# Nanobody design against Nocardia Cse2/CasB

The target is Cse2/CasB, a type I-E CRISPR-associated protein from Nocardia.

Target sequence: MSAQPAVGFDGFYWSDRAAWGGRRPPALVLVGLRRAAAQPPGTSPSMWPYLSTLTRNGFVGDDLHAEHIALGIFAAHQRVRRDPVHVQGREFAAVLGRVRAHDPGMTPGLDRRFAAAATSATRTELATHLHSLIARLRPLRKSGFDYDQLYQDIRDWEDQELSPQIRRRWESRYFIAERASAGHPVTAFLTSLNTQELHGEQ

Starting nanobody: QVQLVESGGGLVQPGGSLRLSCVDSRSISDYNSMNWYRQAPGKERELVAALIFNGITYYADSVKGRFTISRDNAKNTVYLQMRDLKPEDTAVYYCNLRSIGAGGPSPWGQGTQVTVSS

A model of the two together, with the target as the first chain:
């Protein structure tokens, strides 16, 4: 007998375990979300019951765009995992940093993909690189991360005041193990890869 | 915080009809979508029908043509009219109201049992 939630669930679909009715979202829902994520935000009615930020006037704001992207990433990630991939408090860039630390042979490739994501100018460009990064995480155990925080970072990605802070936090978390080891000027390396981020100055 | 109350379930013979109701203490016009889910024992919870605030409806293929979702804003009520019920429709039915705005609450009720058996 399945337990029913005593209180309504707060948050986005990646956290809405009552709607799943099990340990993970139904496979058919995940397939549908991945398919809908390939379409413009707000245009796929099959996604609409799973969206929290769909607007009444049809306007595609930062919230809806970010939720659309995050749901697509979530669906791609969760599809091959038995355990939930949304893990509150576990930062996306930190998870990538742990992968970086444990597989030195893959580090140059991972660094380039991370730099491409971190230097993206638009949410659409960012989404492309996030899909590339998630493809590398999803086969790994304990690859889950905080999708609420990822959503917030995507939502604020084009905000001239907030975006520089977000990108610096991603850099800090991605290289935290390298900083603990000392000696290597990892921050300077990332800065050199981010030459096209001149608009990030405040 | 918010509590939904589902009602209208019961025991019915194949081919019969039931109308489920979902009442919320807040105005249902404050939600982006109003949804009905169902879950049979040992099965995943599935979306059965959705009514989006702009009037567009969604139905699972297994219930298309037999189920109708509707609302009455004056009574703060969402309905699921079920016709031509089949044994495979046996489940606990849940109402869910998807929030307005980012990260808003998605209230759930306790559900109402529908049993289709001869």
């Amino acid at each position: 007998m399945s337990a029913q939630p005593a209180v309504g669930f707060d948050g986005f679909y990646w956290s809405d375990r009552a709607a799943w009715g099990g340990r993970r979202p139904p496979a058919l829902v995940l397939v549908g979300l991945r398919r809908a994520a390939a379409q413009p935000p707000g245009t796929s009615p099959s996604m609409w019951p799973y969206l929290s930020t769909l607007t009444r006037n049809g306007f595609v704001g930062d919230d809806l765009h970010a939720e659309h992207i995050a749901l697509g990433i979530f669906a791609a990630h969760q599809r091959v995992r038995r355990d939930p991939v949304h893990v509150q408090g576990r930062e996306f860039a930190a998870v990538l940093g742990r992968v970086r630390a444990h597989d030195p042979g893959m580090t140059p490739g991972l660094d380039r993909r991370f730099a491409a994501a971190a230097t993206s100018a638009t949410r659409t460009e960012l989404a492309t690189h996030l899909h590339s990064l998630i493809a590398r995480l999803r086969p790994l155990r304990k690859s889950g991360f905080d999708y609420d925080q990822l959503y917030q970072d995507i939502r604020d990605w084009e905000d001239q005041e907030l975006s520089p802070q977000i990108r610096r936090r991603w850099e800090s978390r991605y290289f935290i193990a390298e900083r603990a080891s000392a000696g290597h000027p990892v921050t300077a390396f990332l800065t050199s890869l981010n030459t096209q981020e001149l608009h990030g100055e405040q | 915080q918010v509590q939904l109350v589902e009602s209208g379930g019961g025991l019915v013979q194949p081919g019969g009809s039931l109308r489920l109701s979902c009442v919320d203490s807040r105005s249902i016009s404050d939600y982006n979508s109003m949804n009905w889910y169902r879950q049979a024992p040992g099965k995943e919870r599935e979306l059965v029908a959705a009514l989006i605030f702009n009037g567009i409806t969604y139905y699972a293929d297994s219930v298309k043509g037999r189920f109708t979702i509707s609302r009455d804003n004056a009574k703060n009520t969402v309905y699921l009219q079920m016709r031509d019920l089949k044994p495979e429709d046996t489940a606990v039915y849940y109402c869910n109201l998807r929030s307005i705005g980012a990260g808003g609450p998605s209230p759930w009720g306790q559900g109402t049992q529908v049993t289709v058996s001869s």

The site spans helices and loops, mainly around target residues A18–A27, P45–R56 and D63. Every structure and change in binding described here comes from a computer model's assessment of predicted interfaces, not from measurement.

Each variant is compared with the parent, the best design so far. Replacements are always in the nanobody, and numbering is sequential along each chain rather than following an antibody scheme.

## 1. Y31A and G101H

The starting nanobody has no reliable pose, so its contacts are unknown. What do Y31A in CDR1 and G101H in CDR3 do?

Prediction: Predicted affinity is higher, and this variant becomes the parent. A pose emerges in which A31 grazes target R56 and H101 has no stable partner. These sparse contacts do not explain the gain.

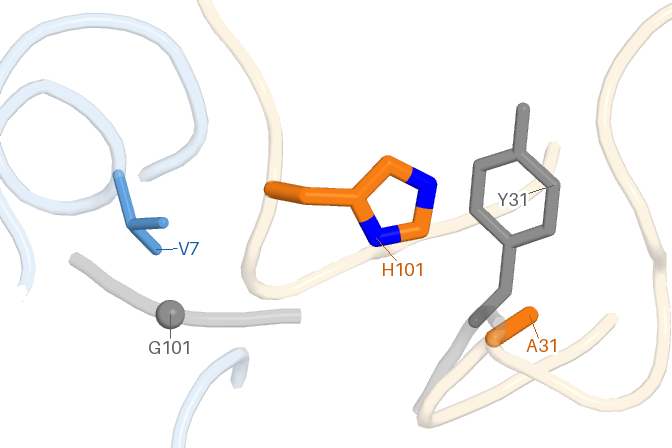
G101H and Y31A are shown with target V7, with old side chains gray, new ones orange and target residues blue. Here and below, any dashes link polar atoms that lie close in one sampled model; the discussion ignores those that don't recur across predictions.

## 2. D30Y and I52N

D30 in CDR1 brushes target R56, while I52 in CDR2 rests against target W48. How does D30Y with I52N fare?

Prediction: The pair lowers predicted affinity, so the parent stays. The pose becomes uncertain, perhaps because polar asparagine suits the tryptophan ring less than isoleucine does.

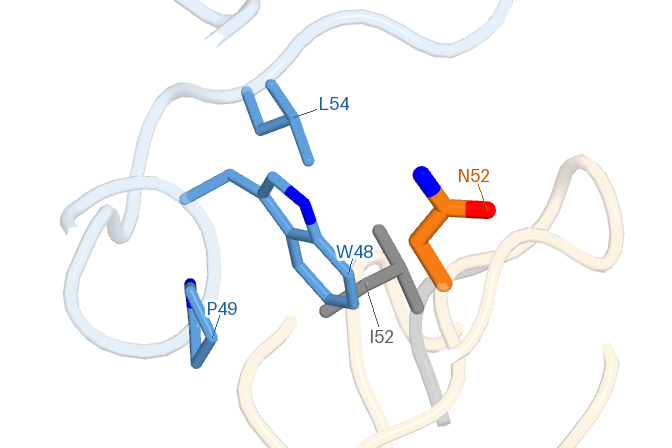
I52N is shown with target W48, P49 and L54.

## 3. I52F and R98M

I52 touches target W48. R98 in CDR3 hydrogen-bonds to the target backbone at G11 and P49, forms a salt bridge with D16 and lies along Y50–S52. What follows from I52F with R98M?

Prediction: Predicted affinity is far lower, and the parent is kept. No dependable pose remains. Methionine cannot reproduce arginine's polar bonds, a plausible cause, though neither replacement is tested alone.

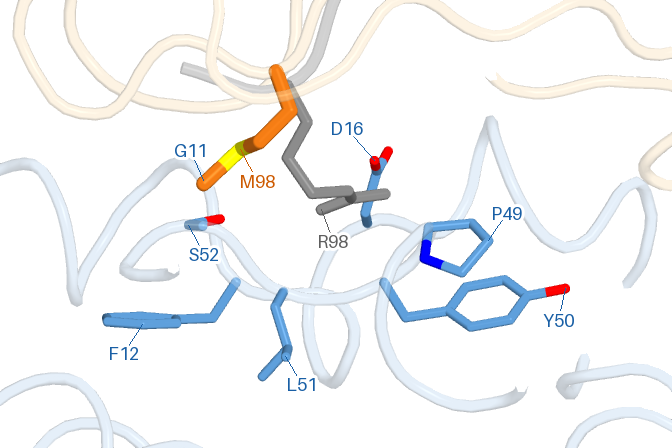
R98M appears with target G11, D16 and P49–S52.

## 4. G103F, G104A and S106K

In CDR3, G103 skims target A6 and D10, G104 skims D10, and S106 has no regular partner. What happens with G103F, G104A and S106K?

Prediction: This variant has lower predicted affinity and is dropped. Its placement is unclear, possibly because the loop needs glycine's flexibility.

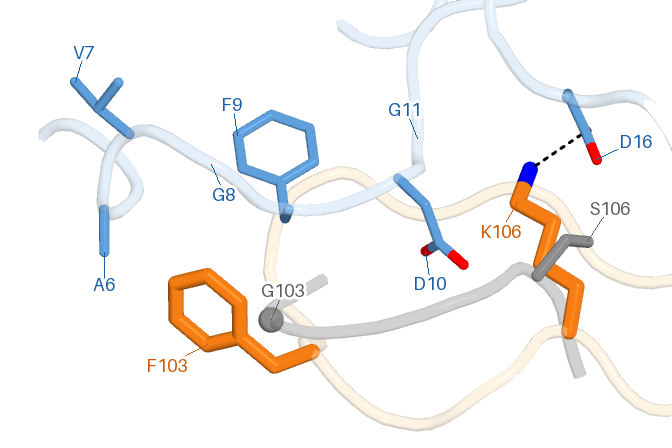
G103F and S106K are drawn with target A6–G11 and D16.

## 5. F53W and R98H

F53 in CDR2 lies against target L54–R56, and R98 bonds to target G11, D16 and P49. How does F53W with R98H compare?

Prediction: Predicted affinity is much lower, leaving the parent in place. The variant has no settled pose. Histidine, shorter and mostly uncharged, probably cannot sustain arginine's bonds.

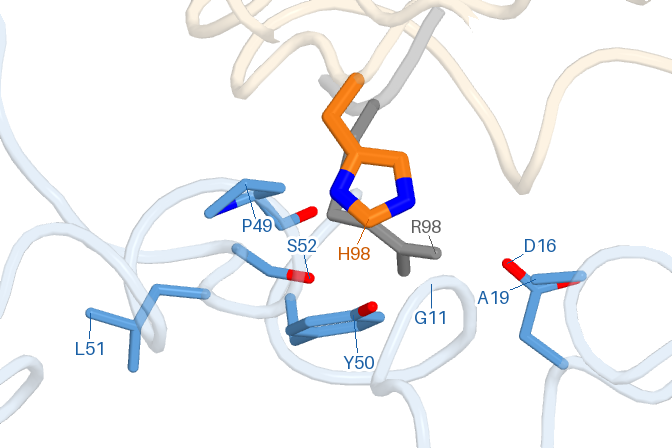
R98H is shown with target G11, D16 and P49–S52.

## 6. I100L and G103S

I100 in CDR3 sits against target V7 and S52, while G103 grazes target A6 and D10. What do I100L and G103S do?

Prediction: They give lower predicted affinity and are discarded. With no reliable pose, the cause is uncertain, but altered side-chain branching or the lost glycine could disturb the loop.

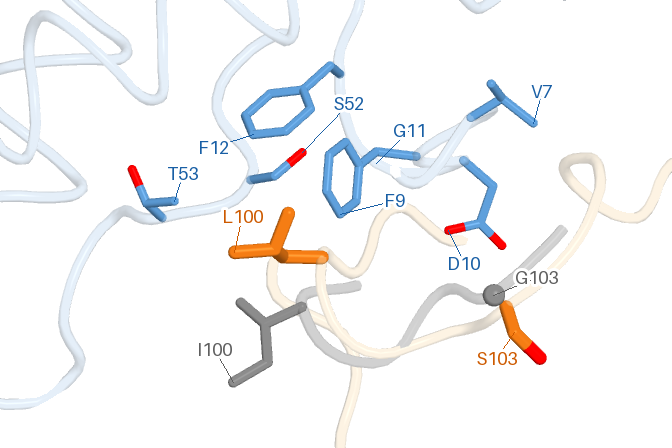
I100L and G103S appear with target V7, D10 and S52.

## 7. I100F and S106N

I100 touches target V7 and S52, and S106 makes no lasting contact. What comes of I100F with S106N?

Prediction: Predicted affinity is higher, and both carry forward. F100 contacts target A3–P5, F9, S52 and T53, and forms a backbone hydrogen bond with A6. N106 hydrogen-bonds to target D16 and the G11 backbone. Framework Q39 and L47 now meet target G21 and Y50, respectively. The broader ring and the longer polar side chain may both contribute.

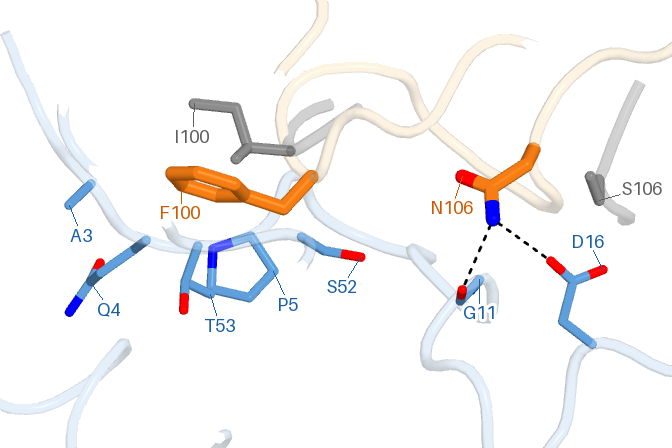
I100F and S106N are drawn with target A3–P5, G11, D16, S52 and T53.

## 8. N32S, I52F and F53W

N32 in CDR1 hydrogen-bonds to the target's L51 backbone, I52 touches its W48, and F53 its L54–R56. How do N32S, I52F and F53W fare together?

Prediction: Predicted affinity is far higher, making this the parent. F52 covers target W48 and P49. W53 meets target W48 and L54 and hydrogen-bonds to the R56 backbone, while S32 grazes target L54. Nanobody E44, R45 and N54 gain contacts, as Y37, L47 and A50 lose some.

Aromatic packing around target W48 is a likely reason. Both CDR2 replacements appear in variants that also lose R98 (3 and 5), which points to that loss as the trouble there.

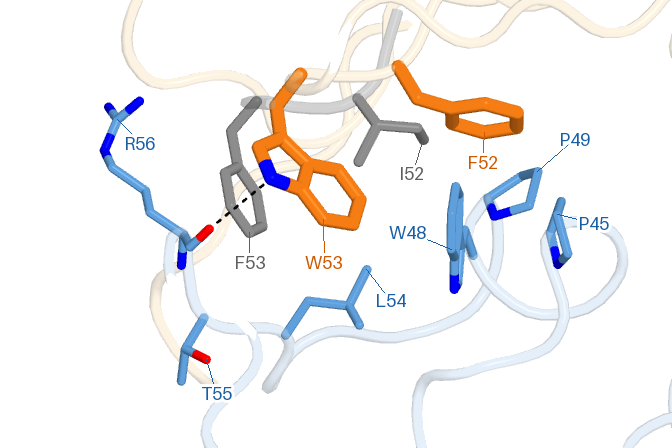
F53W and I52F appear with target P45, W48, P49 and L54–R56.

## 9. F52L, H101L and P105Y

F52 rests on target W48 and P49. In CDR3, H101 brushes target S52 and P105 brushes target F9. What do F52L, H101L and P105Y do?

Prediction: The result is far lower predicted affinity, and the parent stands. No clear pose survives. Losing the ring at 52 may matter, as may losing proline's constraint on the loop.

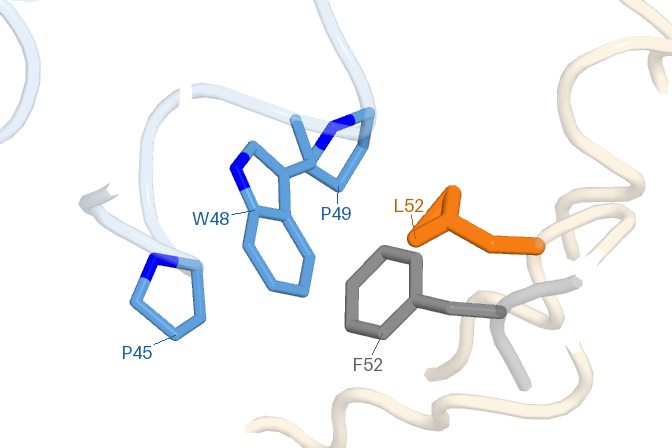
F52L is shown with target P45, W48 and P49.

## 10. S32E and F100L

S32 grazes target L54, and in this parent F100 lies along target L54–R56. How does S32E with F100L compare?

Prediction: Predicted affinity is much lower, so neither is kept. The pose is unresolved. Leucine may cover this loop less well than a ring, or glutamate may fit poorly in serine's place.

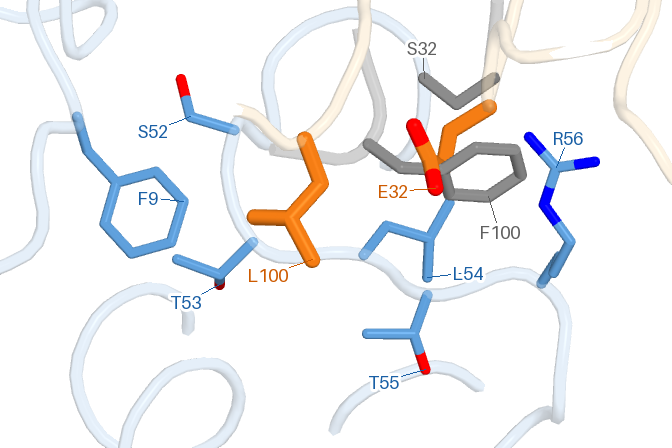
F100L and S32E appear with target F9 and S52–R56.

## 11. A31Y and A102S

A31 has no stable target contact, while A102 in CDR3 shares a backbone hydrogen bond with target S52. What happens with A31Y, restoring the original tyrosine, and A102S?

Prediction: Higher predicted affinity makes this the parent. Neither new residue holds a target contact, but neighboring H101 now engages target T53, L54 and D63. Nanobody D30 loses a salt bridge to target R56, and F100 and W108 lose some packing. The benefit may come indirectly, through a shift in CDR3.

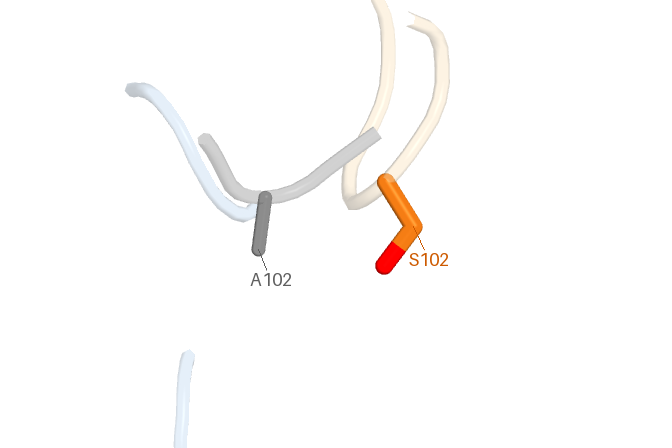
A102S is shown with no target residue near enough to draw.

## 12. F52I and H101S

F52 contacts target P45, W48 and P49. H101 touches target T53 and hydrogen-bonds to target D63 and, backbone to backbone, L54. What follows from F52I with H101S?

Prediction: Predicted affinity is far lower, and the parent remains. I52 misses target P45, while S101 keeps the backbone bond but loses target D63. Nanobody E44, W53 and N54 also lose contacts, though others gain some. The smaller side chains probably lack the necessary reach.

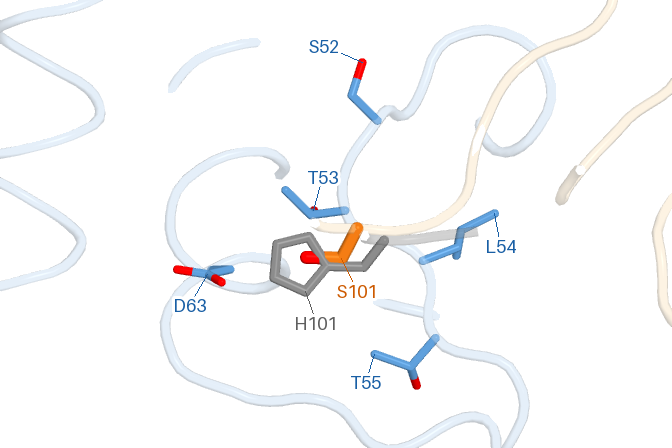
H101S is drawn with target S52–T55 and D63.

## 13. S29Y and F52L

The backbone of S29 in CDR1 hydrogen-bonds to target R56, and F52 spans target P45, W48 and P49. How do S29Y and F52L fare?

Prediction: Much lower predicted affinity rules out this pair. Y29 keeps the bond and adds packing against target R56, but L52 reaches only target W48. Reduced coverage of the two prolines seems the likelier cause.

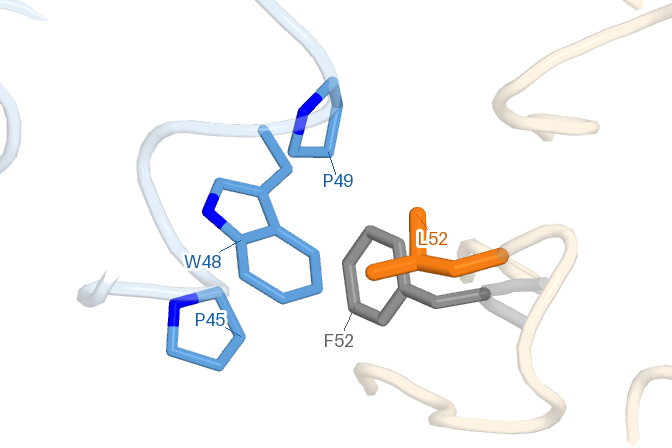
F52L appears with target P45, W48 and P49.

## 14. S32D and I56F

S32 skims target L54, and I56 in CDR2 leans on target W48. What do S32D and I56F do?

Prediction: Predicted affinity is far lower, so the parent stays. D32 forms a salt bridge with target R56, and F56 meets target P45 and W48. However, F52 loses target P45, N54 loses target W48, and R98 stops packing against target P49. The new contacts may displace more valuable ones.

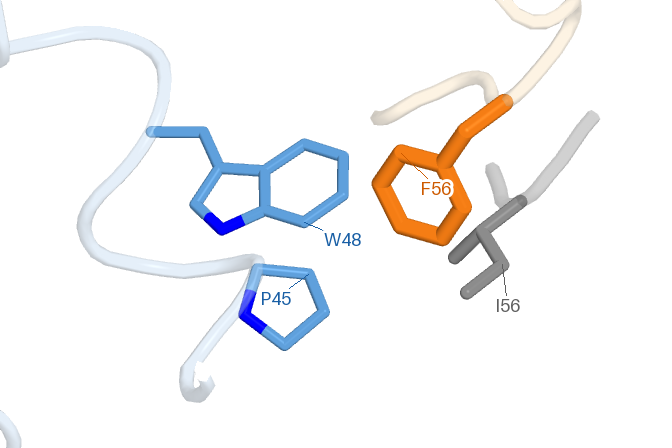
I56F is shown with target P45 and W48.

## 15. S29G, R98I and F100P

S29 bonds to target R56, and F100 rests on target T55 and R56. R98 now hydrogen-bonds to target S52 and the P49 and L51 backbones. What comes of S29G, R98I and F100P?

Prediction: This variant is dropped, with far lower predicted affinity. G29 loses its contact, I98 only grazes its partners, and P100 retains just target T55. H101 also loses its backbone bond. Isoleucine's lack of side-chain hydrogen bonds and proline's rigidity probably both contribute.

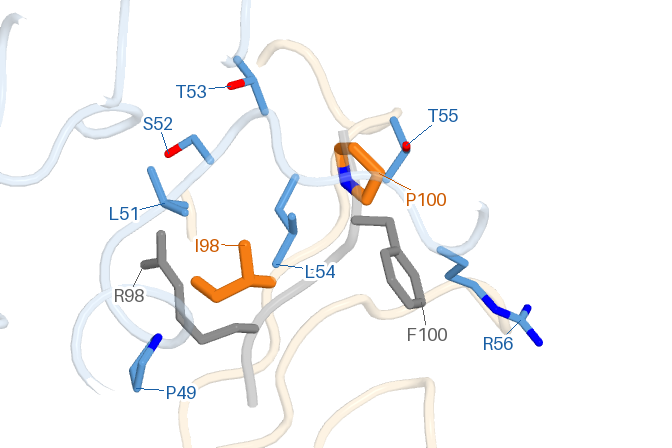
R98I and F100P are drawn with target P49 and L51–R56.

## 16. D30R and R98M

D30 lightly touches target R56, while R98 bonds and packs along target P49–S52. How does D30R with R98M compare?

Prediction: Predicted affinity is much lower, and the parent is retained. No trustworthy pose emerges. Losing the bonds of R98 is again a likely cause, and R30 might also repel target R56.

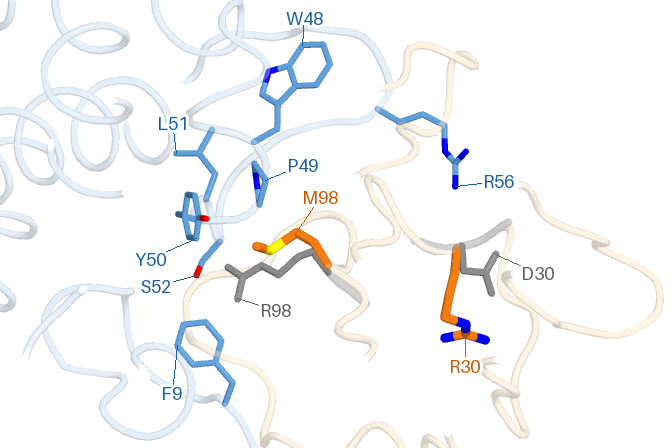
R98M and D30R appear with target W48–S52 and R56.

## What the predictions favor

Variant 11 is the best design, with a confidently modelled interface and far higher predicted affinity than the start. It carries N32S, I52F, F53W, I100F, G101H, A102S and S106N.

Final nanobody: QVQLVESGGGLVQPGGSLRLSCVDSRSISDYSSMNWYRQAPGKERELVAALFWNGITYYADSVKGRFTISRDNAKNTVYLQMRDLKPEDTAVYYCNLRSFHSGGPNPWGQGTQVTVSS

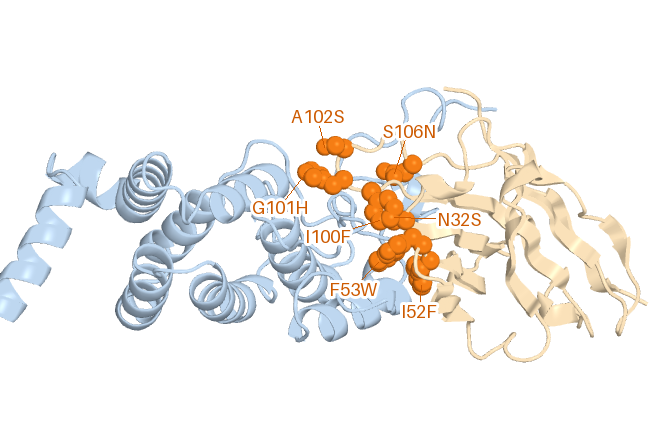
The final complex shows the target in pale blue and the nanobody in pale orange, with side chains that differ from the start as orange spheres.

The predictions favor an aromatic CDR2 around target W48, with F52 also covering target P45 and P49, W53 reaching target L54, and N54 and I56 alongside. In CDR3, they favor arginine at 98 for hydrogen bonds along target P49–S52, phenylalanine at 100 against target T55 and R56, and histidine at 101 to reach target D63. The S29 backbone holds target R56, while framework Q39, E44, R45 and W108 meet the target's A18–A27 stretch.

Because replacements come in groups, individual effects remain inferences. Still, the predictions argue against replacing R98, trading F52 or F100 for nonaromatic residues, swapping H101 for serine or leucine, or putting an acidic residue at 32 in place of small, neutral serine. They also favor keeping glycine at 103.